Engineer: How does a small helical protein grip a surface that mixes charged side chains, small polar groups and exposed hydrophobic patches? That is the problem posed by this site on large ribosomal subunit protein uL18 from Candidatus Saccharibacteria.

The target sequence is: MNSLKKKIHNSNLRKNRVRAKISGTPERPRLSARISNLHVSAQIIDDTTHQTIASVTTVGQKTAKGNLTEKATWVGNEIAKKAKANKVKQVAFDRGDKKYHGRIKALADAARAGGLEF

The starting minibinder, 64 residues long, is: SMDDVLNAINDRMRRLTDLGEMQRYLAMLSRMYQRALGGGMTEPQFDYLMDIIDALERKIERAQ

Here is the predicted structure of the unmutated complex.
């Protein structure tokens, strides 16, 4: 199955069940993480306005080297710094359907060490 | 649509064989991804673009 067609179809047709699990607010925005084979990204999102408050990615970053665990740790540290700069302390962490459980944990641990509460 | 754009990007990425062209394309896709983090793509479209970039980086690695 083409993963894009599946992803778009699900997004267009299943609005009530995917987002109902975890939703971000201005007071407690959603921390969303994405991990691929080579990269880690994170966003802090206000789902009431659909605005990205802060984001970090290893895509296109020469300084973000190492394995996925090291990249996840780096992203966790950086997203926490940007959260602090935007006056965000509490987040709803969106674990979602993540196939890289240990990498998600590394990101979460670094974000908590940086001061994010979740 | 952005879906059609991403499918075309994937198709072009799959056809590229020249190392220099692949590296330039990666730079372009990386900028696109960084801009999209600020908004403008759905989360599934984001995931797809990240997968395309991964595939291109792997192709570049194998060609070196």
């Amino acid at each position: 199955m083409n993963s894009l067609k599946k992803k778009i179809h699900n997004s267009n047709l299943r609005k009530n069940r995917v987002r109902a699990k975890i939703s971000g607010t201005p007071e407690r925005p959603r921390l969303s993480a994405r991990i691929s084979n080579l990269h880690v990204s994170a966003q802090i999102i206000d789902d009431t306005t659909h605005q990205t408050i802060a984001s970090v990615t290893t895509v296109g970053q020469k300084t973000a080297k190492g394995n996925l665990t090291e990249k996840a740790t780096w992203v966790g540290n950086e997203i926490a710094k940007k959260a602090k700069a935007n006056k965000v302390k509490q987040v709803a962490f969106d674990r979602g359907d993540k196939k890289y459980h240990g990498r998600i944990k590394a990101l979460a641990d670094a974000a908590r060490a940086g001061g994010l509460e979740f | 649509s952005m879906d059609d754009v991403l499918n075309a990007i994937n198709d072009r990425m799959r056809r590229l064989t020249d190392l220099g062209e692949m590296q330039r394309y990666l730079a372009m896709l990386s900028r696109m991804y960084q801009r999209a983090l600020g908004g403008g793509m759905t989360e599934p479209q984001f995931d797809y673009l990240m997968d395309i970039i991964d595939a291109l980086e792997r192709k570049i690695e194998r060609a070196q």

Analyst: The site spans strands and their adjoining loops. Every structure and binding effect here is a computational prediction, and none is measured. Each trial is compared with the parent sequence, meaning the best design up to that point.

Engineer: Take N7Q with D54L. Binder Asn7, in helix 1, grazes target Leu4. Binder Asp54, in helix 3, hydrogen-bonds to target Ser36 and the backbone of Asn37 and Leu38. Would these changes make the binder hold more firmly?

Analyst: No, far less firmly, by prediction. Leu54 rests against target Ser36 and Leu38, but its side chain cannot hydrogen-bond to that loop. Gln7 still grazes Leu4, so position 54 is the likelier cause, though the pair doesn't isolate it.

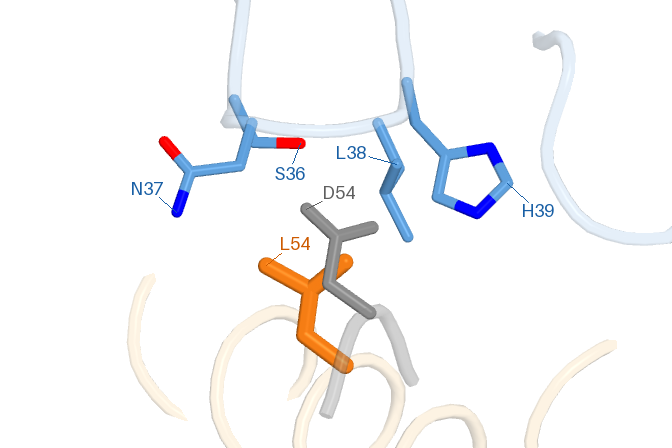
D54L beside target Ser36, Asn37, Leu38 and His39, with the old side chain gray, the new one orange and target residues blue. Throughout, dashed lines are the polar contacts of just the one model drawn; only those that persist from model to model count as bonds in the text.

Engineer: Consider Q34S with D47N. Binder Gln34, in helix 2, hydrogen-bonds to the backbone of target Val59, and binder Asp47, in helix 3, forms a salt bridge with target Arg34. Does the pair raise, lower or preserve binding?

Analyst: It lowers predicted binding. Ser34 has no stable contact, and Asn47 merely leans on the arginine, which pairs with binder Asp51 instead. Binder Leu37 also loses its backbone hydrogen bonds to the target. Either change could be responsible.

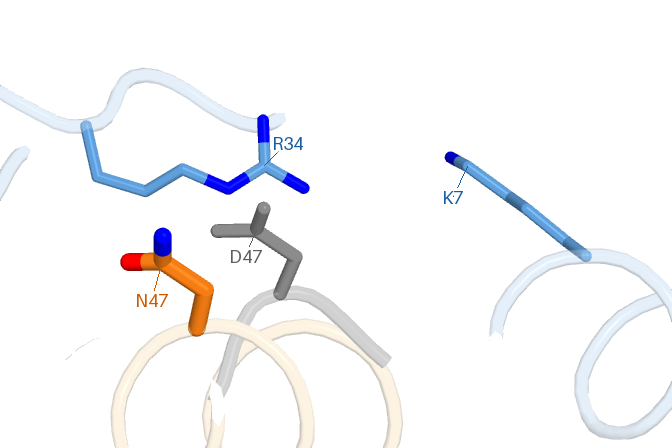
D47N with target Lys7 and Arg34.

Engineer: D47T with D51N replaces helix 3 aspartates that form salt bridges with target Arg34 and Lys7, respectively. Is this variant worse at binding than the parent sequence?

Analyst: No, it is predicted to be better, and it becomes the parent sequence. Thr47 only brushes target Arg34 and Asn51 brushes Ser36, while binder Met50 now settles against that arginine. Exposed salt bridges often repay little of the cost of displacing water, so the new packing may outweigh them. Neither change can be credited alone.

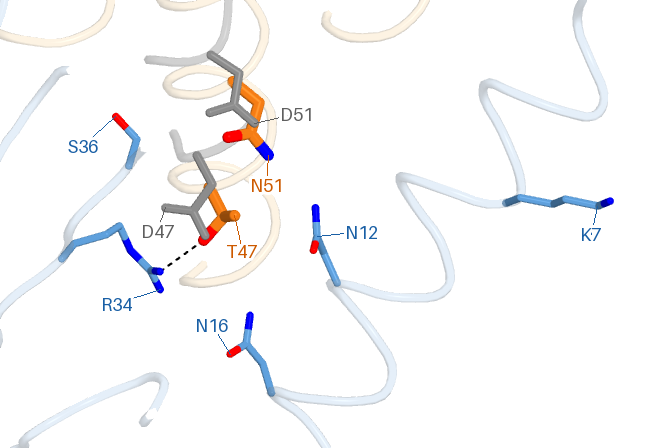
D47T and D51N with target Lys7, Asn12, Asn16, Arg34 and Ser36.

Engineer: In D11Q with Y33L, binder Asp11, in helix 1, has no stable contact. Binder Tyr33, in helix 2, hydrogen-bonds to target Ser41 and lies against it, Thr57 and Val59. I only have budget for variants that improve binding. Does this qualify?

Analyst: It doesn't; predicted binding falls sharply. Gln11 stays out of contact, and Leu33 reaches Thr57 and Val59 but not Ser41. The binder shifts, and its Leu37 loses hold of target Gln43 and Thr52. Leucine probably cannot fill the space of the broad aromatic ring.

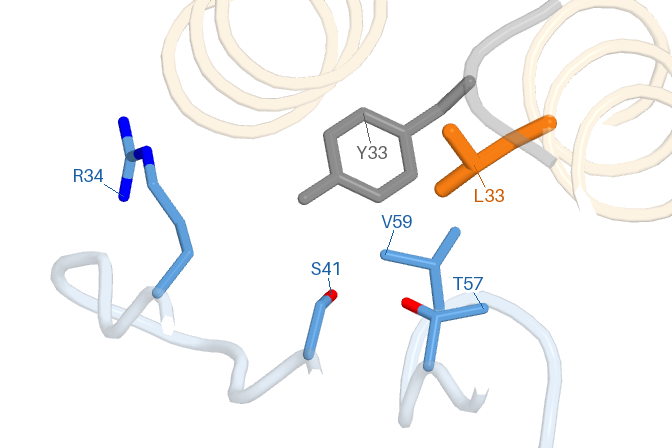
Y33L with target Arg34, Ser41, Thr57 and Val59.

Engineer: D11R alone reverses the charge of that same noncontacting binder aspartate. Is it a gain, a loss or neutral?

Analyst: Neutral in the prediction, so it isn't kept. Arg11 finds no lasting partner either. This tolerance suggests that Y33L did the damage in the previous trial.

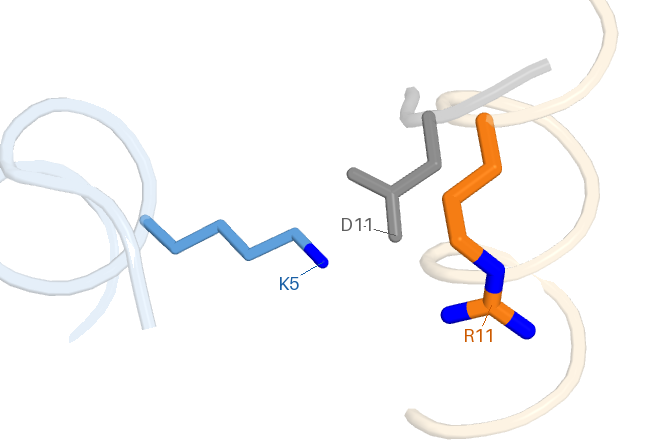
D11R with target Lys5.

Engineer: Binder Met13, in helix 1, has no stable target contact, and binder Arg58, in helix 3, just grazes target Leu38. With M13A and R58E, would the binder hold more firmly?

Analyst: Yes, more firmly, as modelled, and both changes join the parent sequence. Ala13 remains out of contact and Glu58 still grazes Leu38, so the contacts don't explain the gain. A more negative binder might suit this lysine- and arginine-rich target, but that is conjecture.

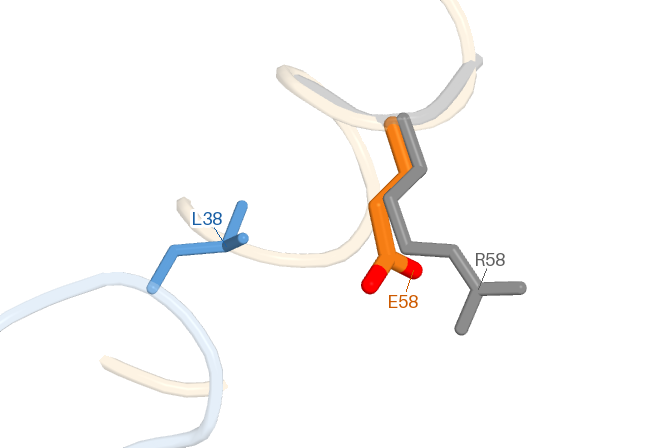
R58E with target Leu38.

Engineer: Consider Q34T, which replaces the binder glutamine bonded to the backbone of target Val59. Does it raise, lower or preserve binding?

Analyst: It preserves predicted binding, and the parent sequence stands. Thr34 makes only glancing contact with target Thr57 and Val59. The hydrogen bond therefore seems dispensable, at least when threonine takes over.

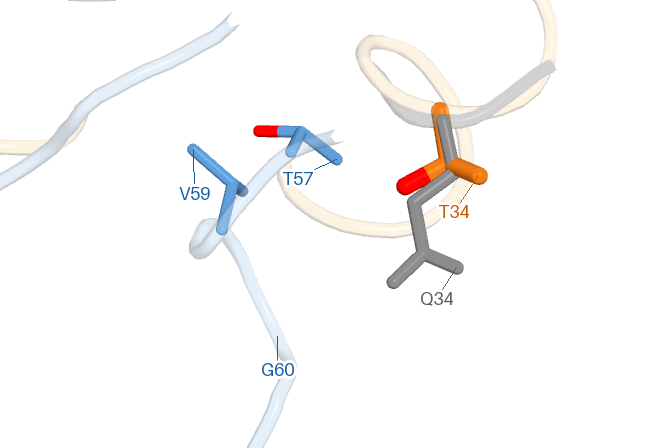
Q34T with target Thr57, Val59 and Gly60.

Engineer: Binder Glu43, in helix 3, forms salt bridges with target Arg30 and Arg34. Is the E43R variant worse at binding than the parent sequence?

Analyst: Yes, it is predicted to be far worse. The binder moves, leaving Arg43 skimming target Asn16, Arg17 and Val18, and binder Met50 comes off target Arg34. The likely reason is that a positive side chain is repelled by the arginines that attract glutamate.

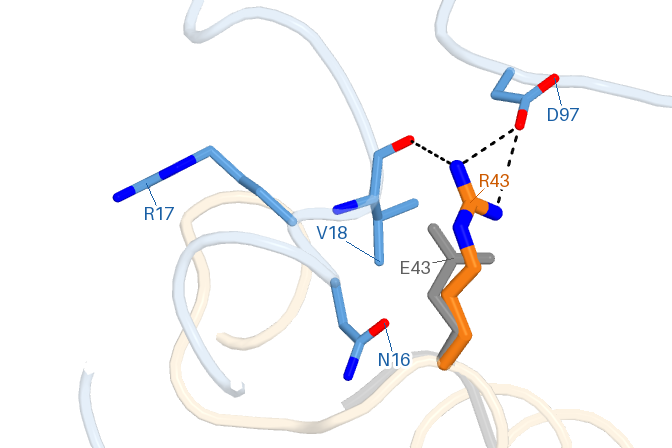
E43R with target Asn16, Arg17, Val18 and Asp97, the old binder overlaid on the new pose.

Engineer: Q34N with D54E shortens the binder glutamine bonded to target Val59 and lengthens the aspartate bonded to target Ser36 and Asn37. Does it qualify for my budget?

Analyst: It doesn't; computed binding drops steeply. In a shifted pose, Glu54 leaves the loop to pair with target Arg34, while binder Asn34 meets target Val56, Thr57 and Lys82. Keeping the charge at position 54 may be insufficient if the loop needs aspartate's shorter reach, although Q34N could contribute too.

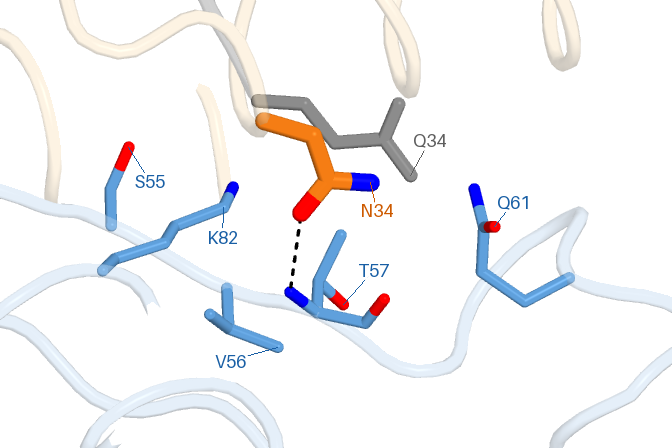
Q34N with target Ser55, Val56, Thr57, Gln61 and Lys82, the old binder overlaid on the new pose.

Engineer: Y33F with E43K removes the binder hydroxyl that bonds to target Ser41 and replaces the glutamate paired with target Arg30 and Arg34. Gain, loss or neutral?

Analyst: A predicted loss. Phe33 still covers target Ser41, Thr57 and Val59, without the hydrogen bond. Lys43 lies against target Arg34, bringing like charges together. Repulsion is the likelier cause, in keeping with E43R.

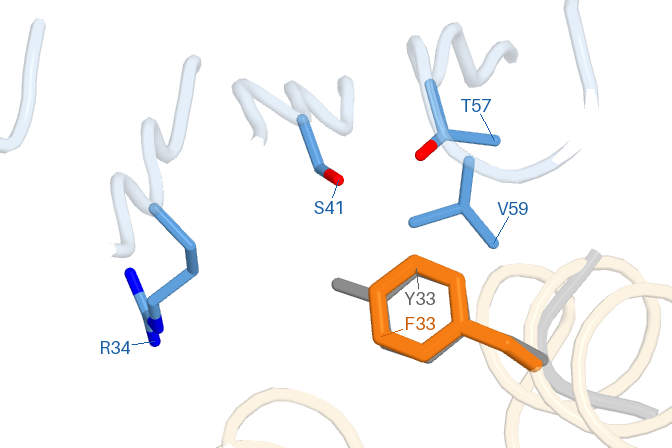
Y33F with target Arg34, Ser41, Thr57 and Val59.

Engineer: Binder Leu37, in helix 2, nestles against target Gln43, Ser55 and Thr57, and its backbone hydrogen-bonds to Gln43 and Thr52. Would L37G give a firmer hold?

Analyst: No, the expected hold is far weaker. Gly37 only skims the target from Thr52 to Ser55, and the binder slides, its Tyr33 and Gln34 losing their hydrogen bonds. Leucine's bulk probably seats the helix on the strands, and glycine's flexibility may also loosen the helix itself.

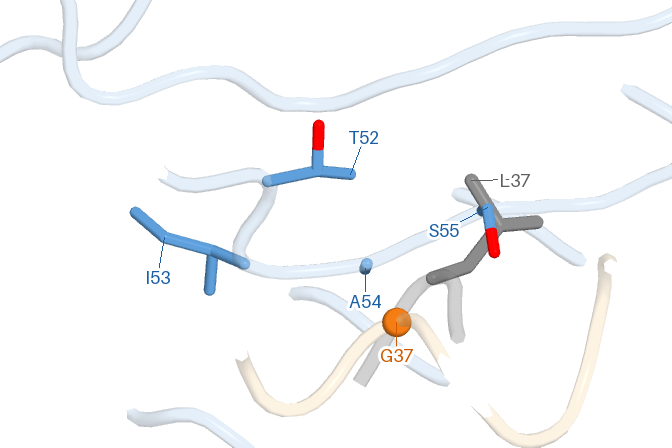
L37G with target Thr52, Ile53, Ala54 and Ser55, the old binder overlaid on the new pose.

Engineer: Consider E43L with D54G, replacing the binder acids that engage the target's arginines and its Ser36 loop. Does that raise, lower or preserve binding?

Analyst: It greatly lowers predicted binding. No reliable bound arrangement emerges, so there are no new contacts to describe. Presumably helix 3 suffers from losing polar anchors at both positions, but their shares can't be separated.

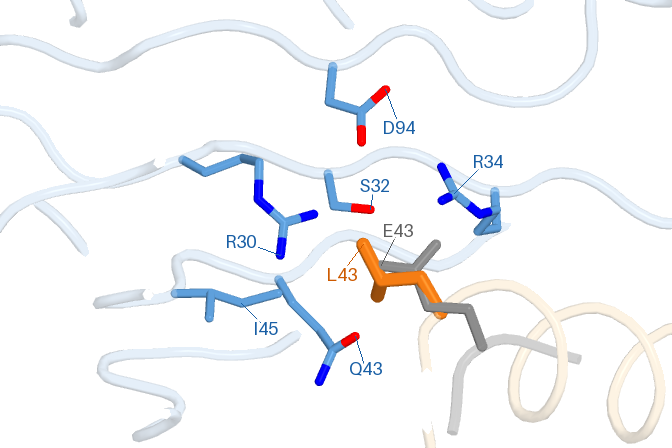
E43L with target Arg30, Ser32, Arg34, Gln43, Ile45 and Asp94.

Engineer: Y33F with E43D again removes the hydroxyl bonded to target Ser41, and shortens the binder acid facing target Arg30 and Arg34. Is it worse than the parent sequence?

Analyst: No, it is computed to be equivalent, and it isn't carried forward. Phe33 keeps the ring contacts. Asp43 pairs with target Arg34 but not Arg30, and sits near target Asp94. This variant differs from Y33F with E43K only at position 43, so acid is favored over lysine there. The tyrosine hydroxyl appears optional.

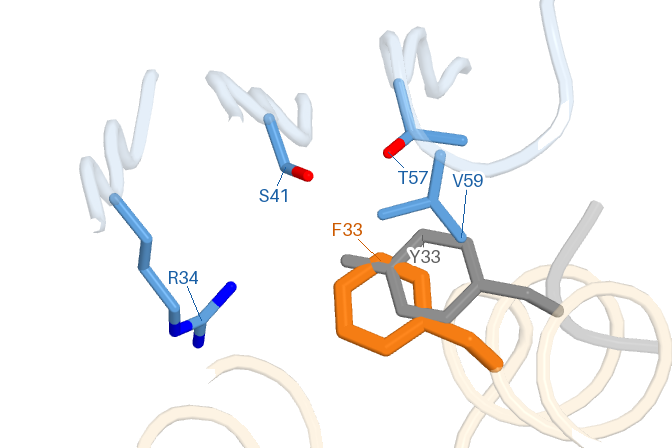
Y33F with target Arg34, Ser41, Thr57 and Val59.

Engineer: S30N with L37Y alters helix 2, where binder Ser30 brushes target Val59 and Gly60, and binder Leu37 sits against target Gln43, Ser55 and Thr57. Does this one earn a place in my budget?

Analyst: It doesn't; predicted binding goes far down, and the binder's placement is too uncertain to assign contacts. Tyrosine may be too large for leucine's niche, though S30N can't be excluded.

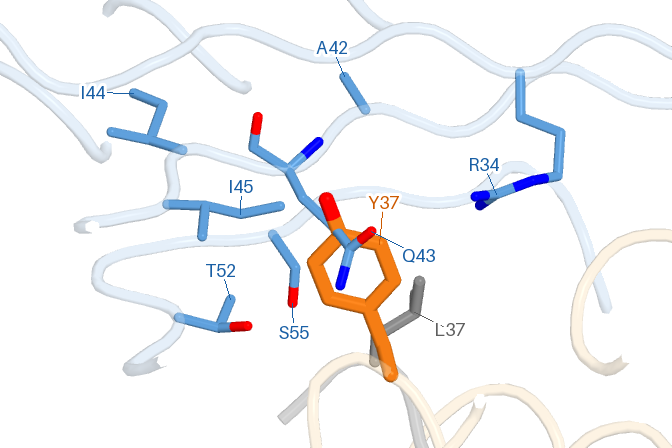
L37Y with target Arg34, Ala42, Gln43, Ile44, Ile45, Thr52 and Ser55, the variant overlaid on the earlier design's pose.

Engineer: Binder Phe46, in helix 3, leans on target Arg34. How would you label F46L: gain, loss or neutral?

Analyst: A predicted gain, and it enters the parent sequence. Leu46 leans on the same arginine, so the contacts alone don't account for it. The smaller side chain may fit more comfortably beside the arginine's hydrocarbon stem.

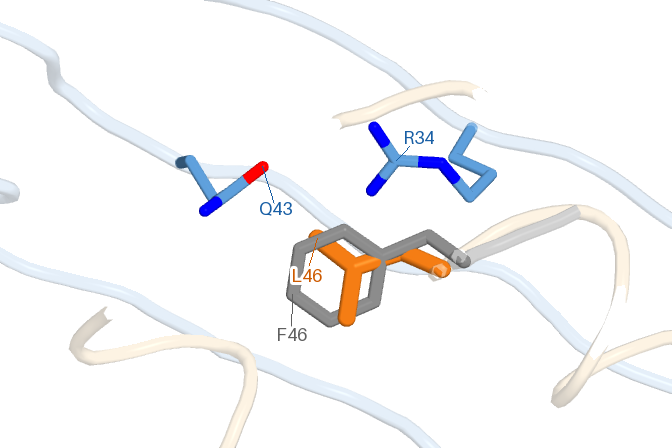
F46L with target Arg34 and Gln43.

Engineer: D54H replaces the binder aspartate that hydrogen-bonds to target Ser36 and the backbone of Asn37 and Leu38. Would the binder hold more firmly?

Analyst: No, far less firmly, as modelled. His54 touches Asn37 and Leu38 without those hydrogen bonds, and binder Met50 loses contact with target Val40. This trial isolates position 54. A short carboxylate probably fits the loop's hydrogen-bond donors, which also agrees with the variants carrying leucine, glutamate or glycine there.

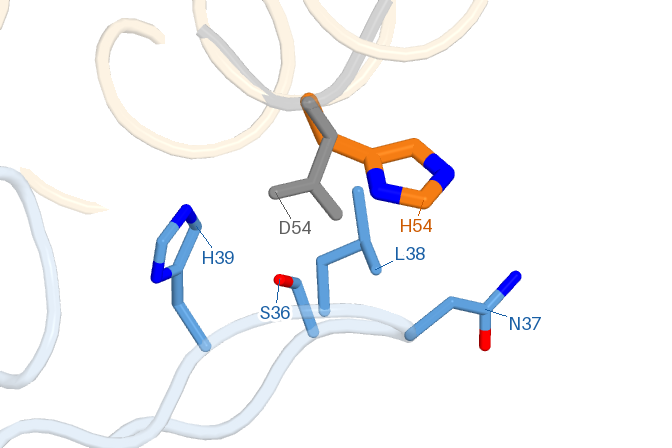
D54H with target Ser36, Asn37, Leu38 and His39.

Engineer: Which design comes out best overall?

Analyst: The one carrying M13A, F46L, D47T, D51N and R58E. It is predicted to bind far better than the start, with a confidently modelled interface.

Its sequence is: SMDDVLNAINDRARRLTDLGEMQRYLAMLSRMYQRALGGGMTEPQLTYLMNIIDALEEKIERAQ

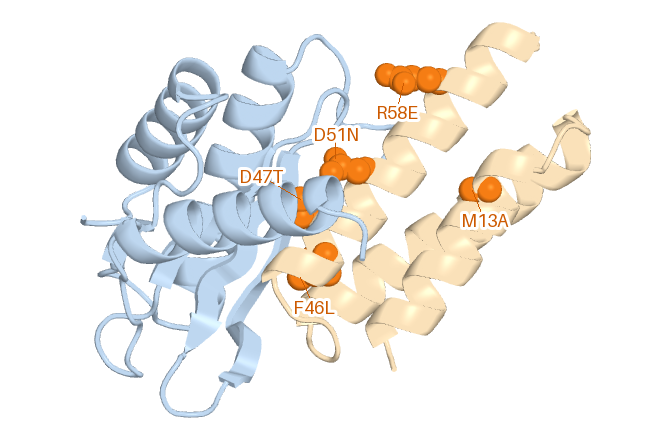
The whole final complex, with the target pale blue, the binder pale orange and side chains that differ from the start as orange spheres.

Engineer: So what does this target want from a binder?

Analyst: On helix 3, the predictions favor aspartate at 54 for the target loop from Ser36 to Leu38, and an acid at 43 facing the target's arginines. Around target Arg34, the best design otherwise uses uncharged side chains: Leu46 and Met50 press against it, and Thr47 hydrogen-bonds to it. On helix 2, the predictions favor an aromatic ring at 33 over target Ser41, Thr57 and Val59, and leucine at 37 against the strands. Binder position 11 is tolerant, and 34 accepts threonine.

They disfavor a positive charge at binder position 43, glycine at 37 and every replacement tried for Asp54. On the less certain evidence of paired changes, leucine at 33 and tyrosine at 37 are also best avoided.